# A nanobody against barstar, edit by edit

The target is a barstar (barnase inhibitor) from Microlunatus, possibly one domain of the full protein. The binder is a 118-residue nanobody, numbered sequentially rather than by an antibody scheme. All structures and binding effects here are computed, not measured.

Target: MSGLRGGVRRVLGPAEEVGALLAEDGWDVGLVPRAGDDAALWDGLTSALALPGWFGRNLDALEEALHDLERPTALVVAAWWAYATARPDRWASLLELLTGRSAEEPPLLVVLAD

Starting design: QVKLEESGGGLVQAGGSLRLSCAASGRTSSILDMGWFRQTPGKERELVAAIDLTSGSTHYADSVKGRFTISRDNAKSTVYLQMNSLKPEDTAVYYCAALLVDSLGFYWGPGTQVTVSS

A model of the two together, with the target as the first chain:
């Protein structure tokens, strides 16, 4: 057993520093930059997870992409409160999806950073 | 472990004013920000105004700038929304929201109806 464990947690600290530490611990790290609207959120998720250009940019497509992860993956969300404020109901739905996936294998760790 | 309770909603004619209050109880020392969102049927909640309880810094949606003012009374763990020059498009359920130091999202009040008649 690798000892890497999934979950969703909040950290105080810059996303880049957190990501670097997670990479040293063996995670495949994706950084989602500050997102103030849906376009920025989906651009960030697409980049962080290296998704193809035809990715559907919706929660169902994301759930399928997360199911297909092959390695322990850490998703570091910078300035998470920006999207949560802009789209609080959509944030709640995204968080529910990520929380559900974080309990599955291979491990997904979601870090909500400054 | 925070409870939010809105008051002050009601019916008002266009051009009128209302003042909403939101009292927080429970673990109020952990609250970083408070604010107001609103929702009309069939639409998602949208930010109206927010205030950082430590610095006093405020933020407003463009649609309410110059007409609405958010303020706080930290001793009472209460925030207020003064709504002036009300328009029919301000009609909505107004929700108080709080962001705590350890939360992954907002805590919400039950909401208060504001209705602006033409």
């Amino acid at each position: 057993m690798s000892g890497l464990r999934g979950g969703v947690r909040r950290v105080l600290g810059p996303a880049e520093e957190v990501g670097a530490l997670l990479a040293e611990d063996g995670w495949d790290v994706g950084l989602v930059p500050r997102a103030g609207d849906d376009a920025a959120l989906w651009d960030g998720l697409t980049s962080a997870l290296a998704l193809p250009g035809w990715f559907g940019r919706n929660l169902d497509a994301l759930e399928e992409a997360l199911h297909d992860l092959e390695r322990p993956t850490a998703l570091v969300v910078a300035a998470w409160w920006a999207y949560a404020t802009a789209r609080p109901d959509r944030w709640a739905s995204l968080l529910e999806l990520l929380t559900g996936r974080s309990a599955e294998e291979p491990p997904l760790l979601v870090v909500l950073a400054d | 472990q925070v409870k939010l309770e809105e008051s002050g909603g009601g019916l008002v004619q266009a051009g009128g004013s209302l003042r909403l209050s939101c009292a927080a109880s429970g673990r109020t020392s952990s609250i970083l920000d408070m604010g107001w969102f609103r929702q009309t049927p069939g639409k998602e909640r949208e930010l109206v105004a927010a205030i950082d309880l430590t610095s006093g810094s405020t933020h407003y949606a463009d649609s309410v700038k110059g007409r609405f003012t958010i303020s706080r009374d930290n001793a009472k763990s209460t925030v207020y929304l003064q709504m002036n020059s009300l328009k029919p498009e301000d009609t909505a359920v107004y929700y108080c929201a709080a962001l705590l130091v350890d939360s992954l999202g907002f805590y919400w009040g039950p909401g208060t109806q504001v209705t602006v008649s033409s």

In the starting model, the nanobody's CDR3 loop lies across a strand and the neighboring helices of the target. Its Leu100, Val101 and Ser103 make backbone hydrogen bonds to target Arg10. Leu104 rests against target Val8, Leu95 and Leu112 and makes a backbone hydrogen bond to Trp91. Nearby, binder Leu99 meets target Trp80, and binder Phe106 covers target Ala84 and Thr85.

The framework also takes part. Its Phe37, Leu47 and Trp108 gather around target Thr85 and Pro88, while its Glu44 and Arg45 form salt bridges with target Arg90 and Asp89, respectively.

Each trial edits the parent sequence, meaning the best design so far, and is compared with it.

## Trial 1: V101E and L104G

Upon V101E and L104G, the complex is predicted to form far less readily. The variant cannot be placed reliably on the target. Glycine removes the side chain that covered target Val8, Leu95 and Leu112, while glutamate adds a charge where the binder's backbone met Arg10. Either could be responsible, and both are discarded.

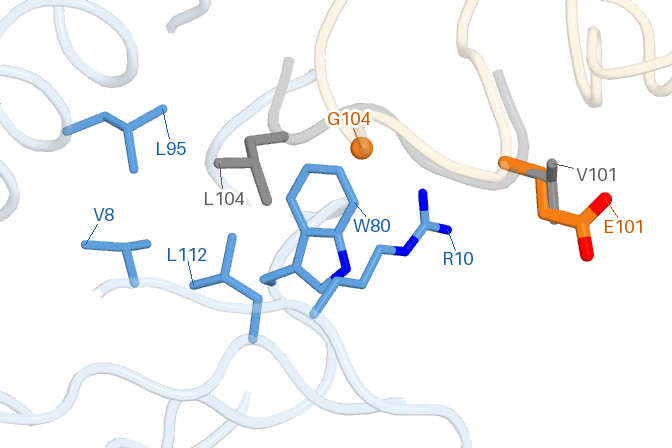
V101E and L104G laid onto the parent's pose near target Arg10, Leu95 and Leu112, with old side chains gray, new ones orange and target residues blue. These views use one predicted model apiece and draw its polar contacts as dashes; only those that persist from model to model count as bonds in the text.

## Trial 2: L104F

Predicted binding with L104F improves. Phenylalanine keeps the leucine's contacts with target Val8, Leu95 and Leu112 and the backbone hydrogen bond to Trp91, and it also reaches Arg9 and Arg10. The broad ring probably covers this largely hydrophobic patch more fully. L104F enters the parent sequence.

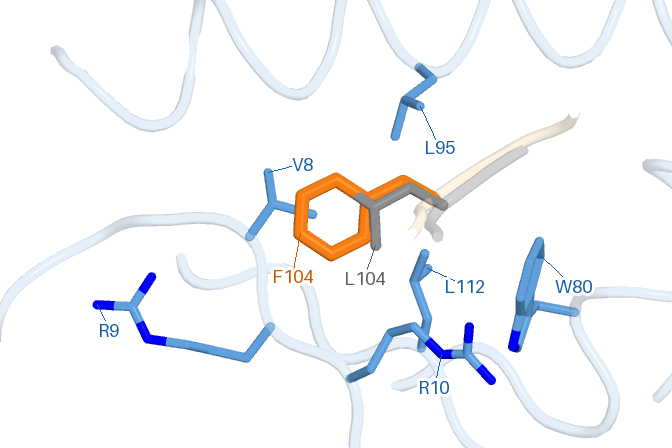
L104F among target Val8, Arg9, Arg10, Leu95 and Leu112.

## Trial 3: G105W

G105W is predicted to disfavor complex formation strongly. Binder Gly105 only grazes target Trp80 and Trp91, and with tryptophan there the model finds no dependable arrangement. The loop as it lies may lack room for an indole, or may need glycine's flexibility. The parent stands.

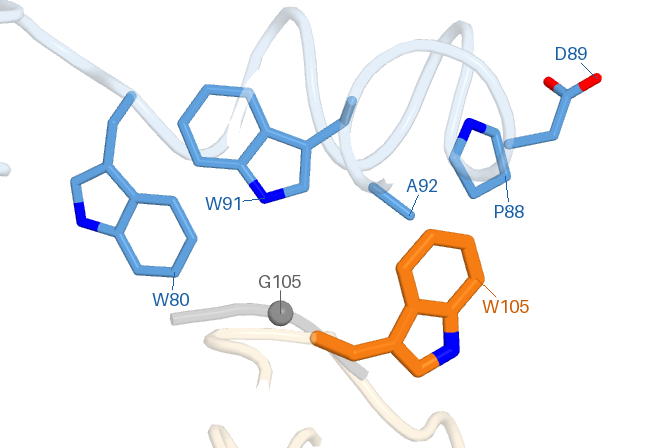
G105W near target Trp80, Trp91 and Ala92.

## Trial 4: S103A and F104H

Built from the parent, the S103A and F104H variant is predicted to be much the weaker binder. Its placement is uncertain. Histidine is smaller and more polar than phenylalanine, plausibly a poor match for target Val8, Leu95 and Leu112, but the loss of the serine hydroxyl may also matter. Neither edit is kept.

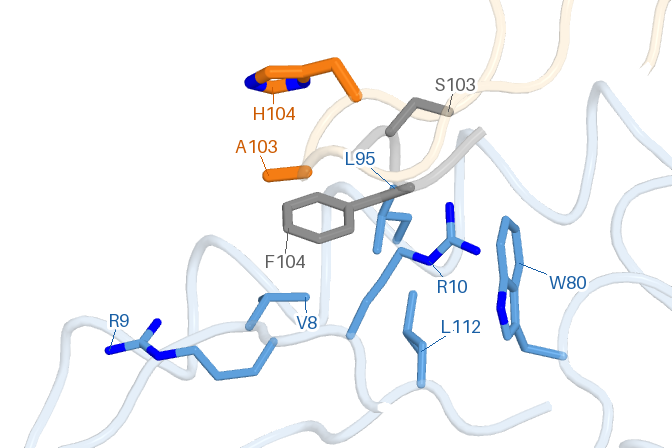
S103A and F104H laid onto the parent's pose near target Val8, Arg10, Leu95 and Leu112.

## Trial 5: G105L

Upon G105L, the modelled complex forms far less readily. The glycine's light contact with target Trp80 and Trp91 gives way to no trustworthy pose. Leucine is smaller than tryptophan, so this parent's loop may tolerate little bulk here. Gly105 stays.

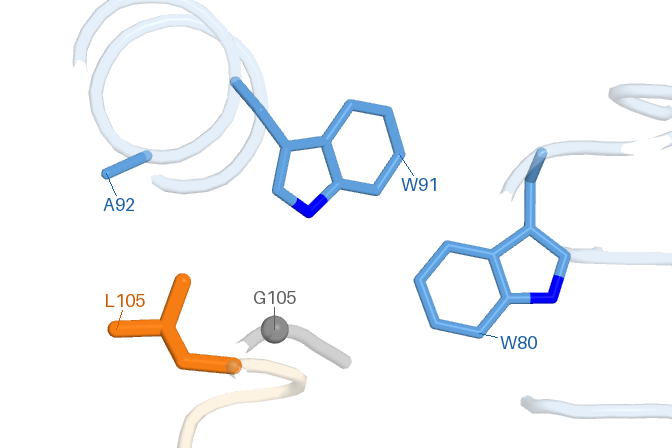
G105L near target Trp80, Trp91 and Ala92.

## Trial 6: S103T

Predicted binding with S103T worsens sharply. Binder Ser103 bonds to target Arg10 through the backbone, which threonine could also do, yet the variant has no reliable pose. The contacts do not explain this, though branching close to the backbone could disturb the loop. The edit is dropped.

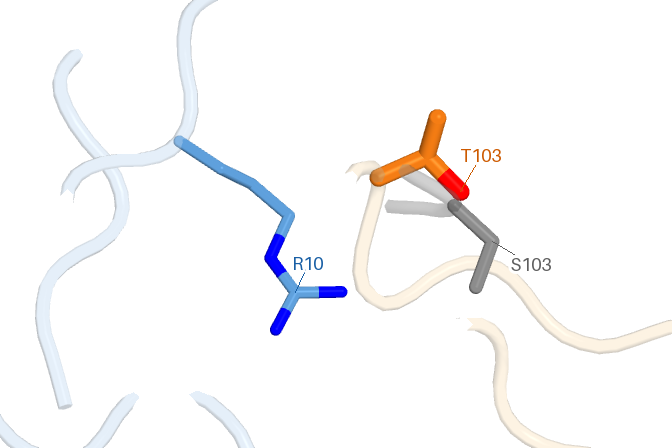
S103T laid onto the parent's pose beside target Arg10.

## Trial 7: F104T and G105R

Together, F104T and G105R are expected to disfavor complex formation strongly. Threonine retains the backbone hydrogen bond to target Trp91 and contact with Leu112, but gives up Val8, Arg9, Arg10 and Leu95. The new arginine merely brushes target Leu95, and binder Phe106 gains contact with target Ala84. Lost hydrophobic coverage is a plausible cause, although the two edits cannot be separated. The parent is unchanged.

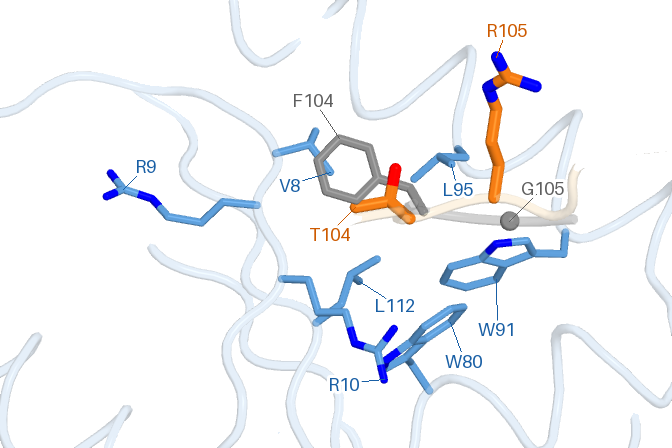
F104T and G105R near target Val8, Trp91, Leu95 and Leu112.

## Trial 8: S103D

The S103D variant is computed to be a far weaker binder than its parent. Aspartate might seem a natural partner for target Arg10, but no convincing complex emerges. The serine's bond involves the backbone, so the side chain need not face the arginine's charge. Ser103 is retained.

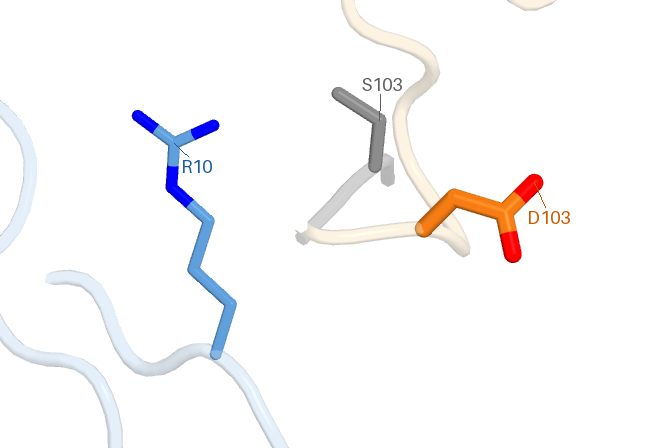
S103D beside target Arg10.

## Trial 9: D33R and L100D

Upon D33R and L100D, the complex is predicted to form far more readily. In CDR1, Asp33 had no steady contact, whereas Arg33 lies against target Trp81, a pairing that suits arginine's flat, charged end. In CDR3, Asp100 loses the leucine's backbone bond to target Arg10 and only skims Trp80.

The wider interface shifts too. Binder Leu32 gains target Trp81, and binder Leu99 gains Trp81 and Ala84. Binder Val101 and Arg45 lose their backbone bonds to target Arg10 and Asp89, and binder Glu44 no longer presses against target Arg90. New coverage of Trp81 may outweigh these losses, but neither edit can be credited alone. Both are carried forward.

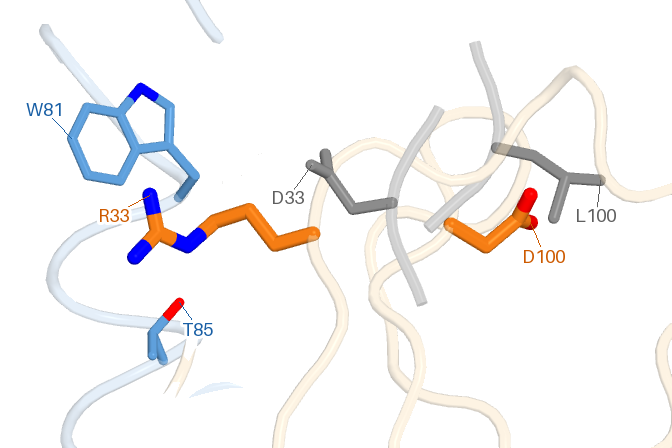
D33R and L100D, with target Trp81 and Thr85.

## Trial 10: L99V

Predicted binding with L99V worsens greatly. Leucine spans target Trp80, Trp81 and Ala84, while the shorter valine reaches only Trp80. Binder Leu32 also loses target Trp81, and binder Val101 loses Trp80, suggesting that the leucine supports its neighbors' packing. Leu99 stays.

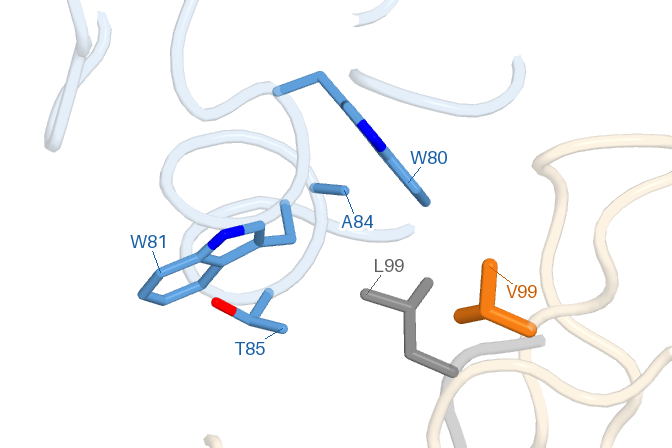
L99V beside target Trp80, Trp81 and Ala84.

## Trial 11: R33Y

R33Y is predicted to disfavor complex formation. Tyrosine still lies against target Trp81. Elsewhere, binder Glu44 and Phe104 regain target Arg90 and Arg9, while binder Leu47 loses Thr85. These mixed changes give no clear explanation, though arginine's charge may suit the indole better than a neutral ring does. Arg33 is retained.

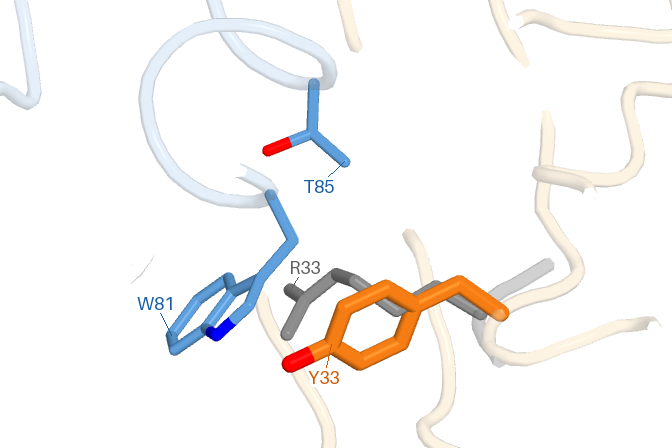
R33Y beside target Trp81 and Thr85.

## Trial 12: G105L

Built from the current parent, the G105L variant is predicted to be the stronger binder. Gly105 has no steady contact in this parent, whereas leucine settles against target Ala92 and Leu95. Binder Phe106 gives up target Ala84.

The same edit fared very poorly in trial 5, and the two parents differ only by D33R and L100D. Those edits apparently reposition or steady the loop so that leucine can use this nonpolar helical surface. G105L joins the parent sequence.

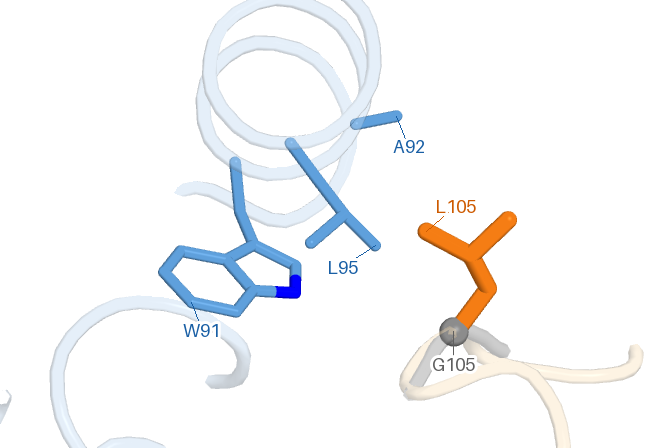
G105L beside target Trp91, Ala92 and Leu95.

## Trial 13: F106L

Upon F106L, the modelled complex forms far less readily. Phenylalanine covers target Thr85 and Pro88, but leucine holds only Pro88. Binder Leu47 also loses Thr85, and the salt bridge from binder Arg45 to target Asp89 disappears. The ring may help seat the adjoining framework. The parent stands.

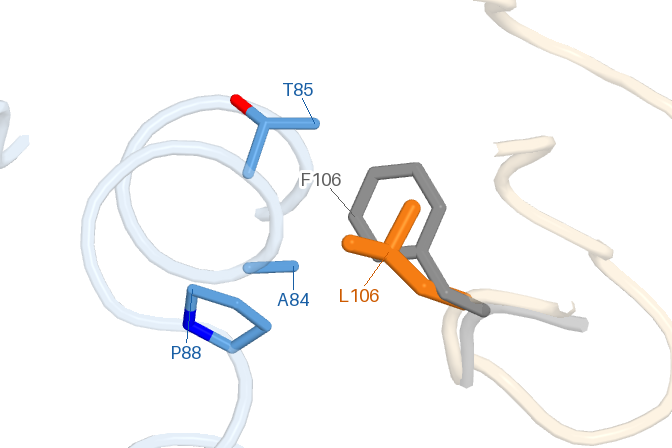
F106L beside target Ala84, Thr85 and Pro88.

## Trial 14: F106I

Computed binding with F106I worsens sharply. Isoleucine likewise keeps target Pro88 and loses Thr85, and binder Arg45 again parts from target Asp89. Similar results from two aliphatic shapes suggest that hydrophobicity cannot replace the ring's reach. Phe106 stays.

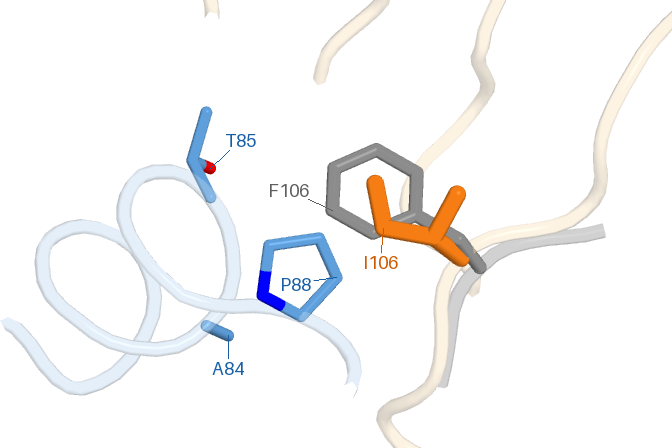
F106I beside target Ala84, Thr85 and Pro88.

## Trial 15: F104V

F104V is expected to disfavor complex formation strongly. In this parent, binder Phe104 contacts target Val8, Arg10, Trp80, Leu95 and Leu112. Valine keeps the last three and the backbone bond to Trp91, but falls short of Val8 and Arg10. Binder Val101 also loses target Trp80. The smaller side chain seems to underfill the site, and it is not kept.

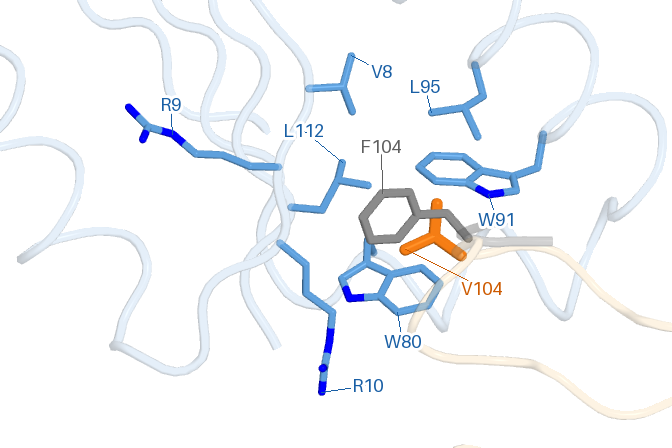
F104V among target Val8, Arg10, Trp80, Leu95 and Leu112.

## Trial 16: F104I and L105I

The F104I and L105I variant is predicted to be a much weaker binder than its parent. No reliable pose remains to show whether the contacts from target Val8 across to Ala92 and Leu95 survive. Losing the ring could be responsible, as could stiffening the loop with adjacent β-branched residues. Both edits are discarded.

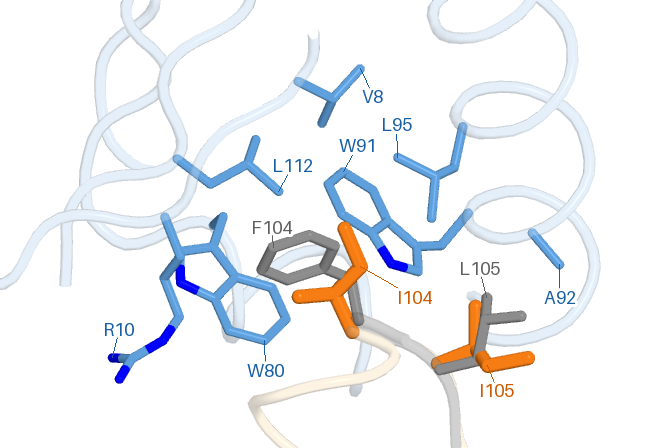
F104I and L105I near target Val8, Ala92, Leu95 and Leu112.

## Trial 17: S103T and F104L

Upon S103T and F104L, the complex is predicted to form less readily. Threonine only brushes target Leu95, as serine does in this parent. Leucine keeps target Trp80, Leu95, Leu112 and the backbone bond to Trp91, but loses Val8 and Arg10. Binder Val101 loses target Trp80, while binder Phe106 regains Ala84. The result agrees with trial 2's preference for phenylalanine, though threonine may contribute. Neither edit is kept.

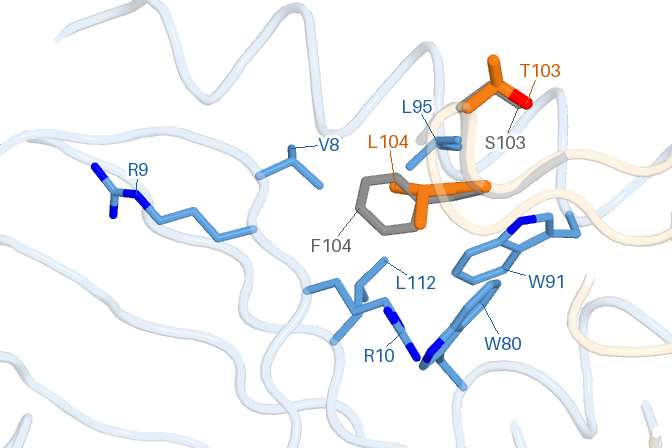
S103T and F104L near target Val8, Arg10, Trp80, Leu95 and Leu112.

## Trial 18: L99G

Predicted binding with L99G worsens greatly. The leucine's contacts with target Trp80, Trp81 and Ala84 shrink to a faint touch on Trp81, and binder Leu32 again loses that tryptophan. As with valine, a shorter residue appears to leave the site unfilled. Leu99 stays.

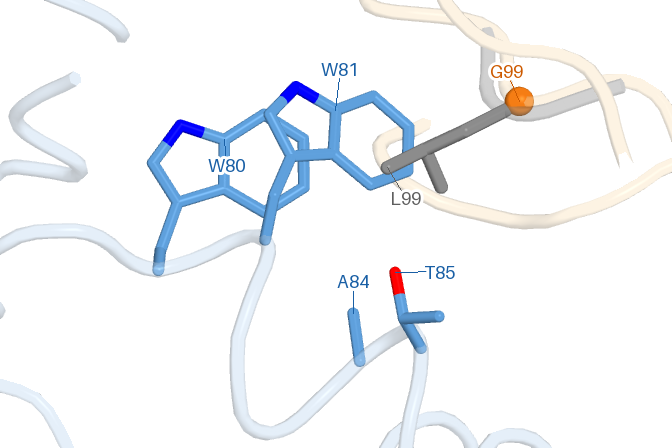
L99G beside target Trp80, Trp81 and Ala84.

## The resulting design

The best design is that of trial 12, carrying D33R, L100D, L104F and G105L. It is predicted to bind far better than the starting design, and its interface is modelled with confidence.

Final design: QVKLEESGGGLVQAGGSLRLSCAASGRTSSILRMGWFRQTPGKERELVAAIDLTSGSTHYADSVKGRFTISRDNAKSTVYLQMNSLKPEDTAVYYCAALDVDSFLFYWGPGTQVTVSS

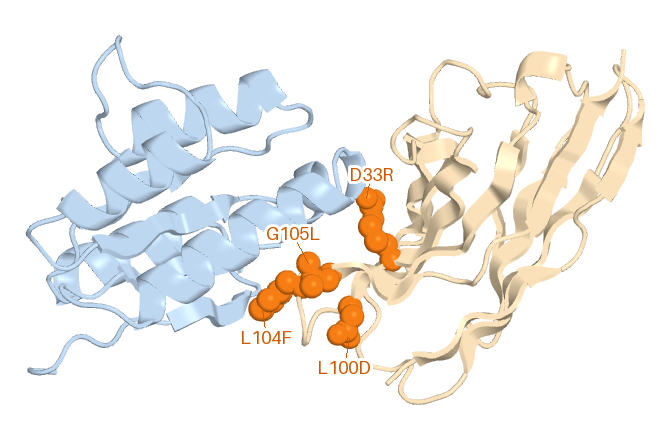
The whole final complex, with the target pale blue, the binder pale orange and side chains that differ from the start as orange spheres.

## What this target wants from a binder

The predictions favor broad, mostly hydrophobic coverage by CDR3. Binder position 104 does best with phenylalanine, which spans target Val8, Arg10, Trp80, Leu95 and Leu112 while its backbone bonds to Trp91. Position 106 also favors phenylalanine, over target Thr85 and Pro88. Position 99 needs leucine's reach to join target Trp80, Trp81 and Ala84.

In CDR1, arginine is preferred to tyrosine at position 33, where it lies against target Trp81 and hydrogen-bonds to Thr85 in the final model. It was introduced together with Asp100, whose separate value is unknown. Leucine at binder position 105, against target Ala92 and Leu95, is favored only with that pair in place.

The framework, never edited, completes the modelled interface. Its Phe37, Leu47 and Trp108 surround target Thr85 and Pro88, while its Glu44 pairs with target Arg87 and Arg90, and its Arg45 with target Asp89.

The predictions argue against shortening binder Leu99, replacing either phenylalanine with a smaller side chain, or exchanging Ser103 for threonine or aspartate. They also caution against judging a position apart from its context, since the same edit can hurt one parent and help another.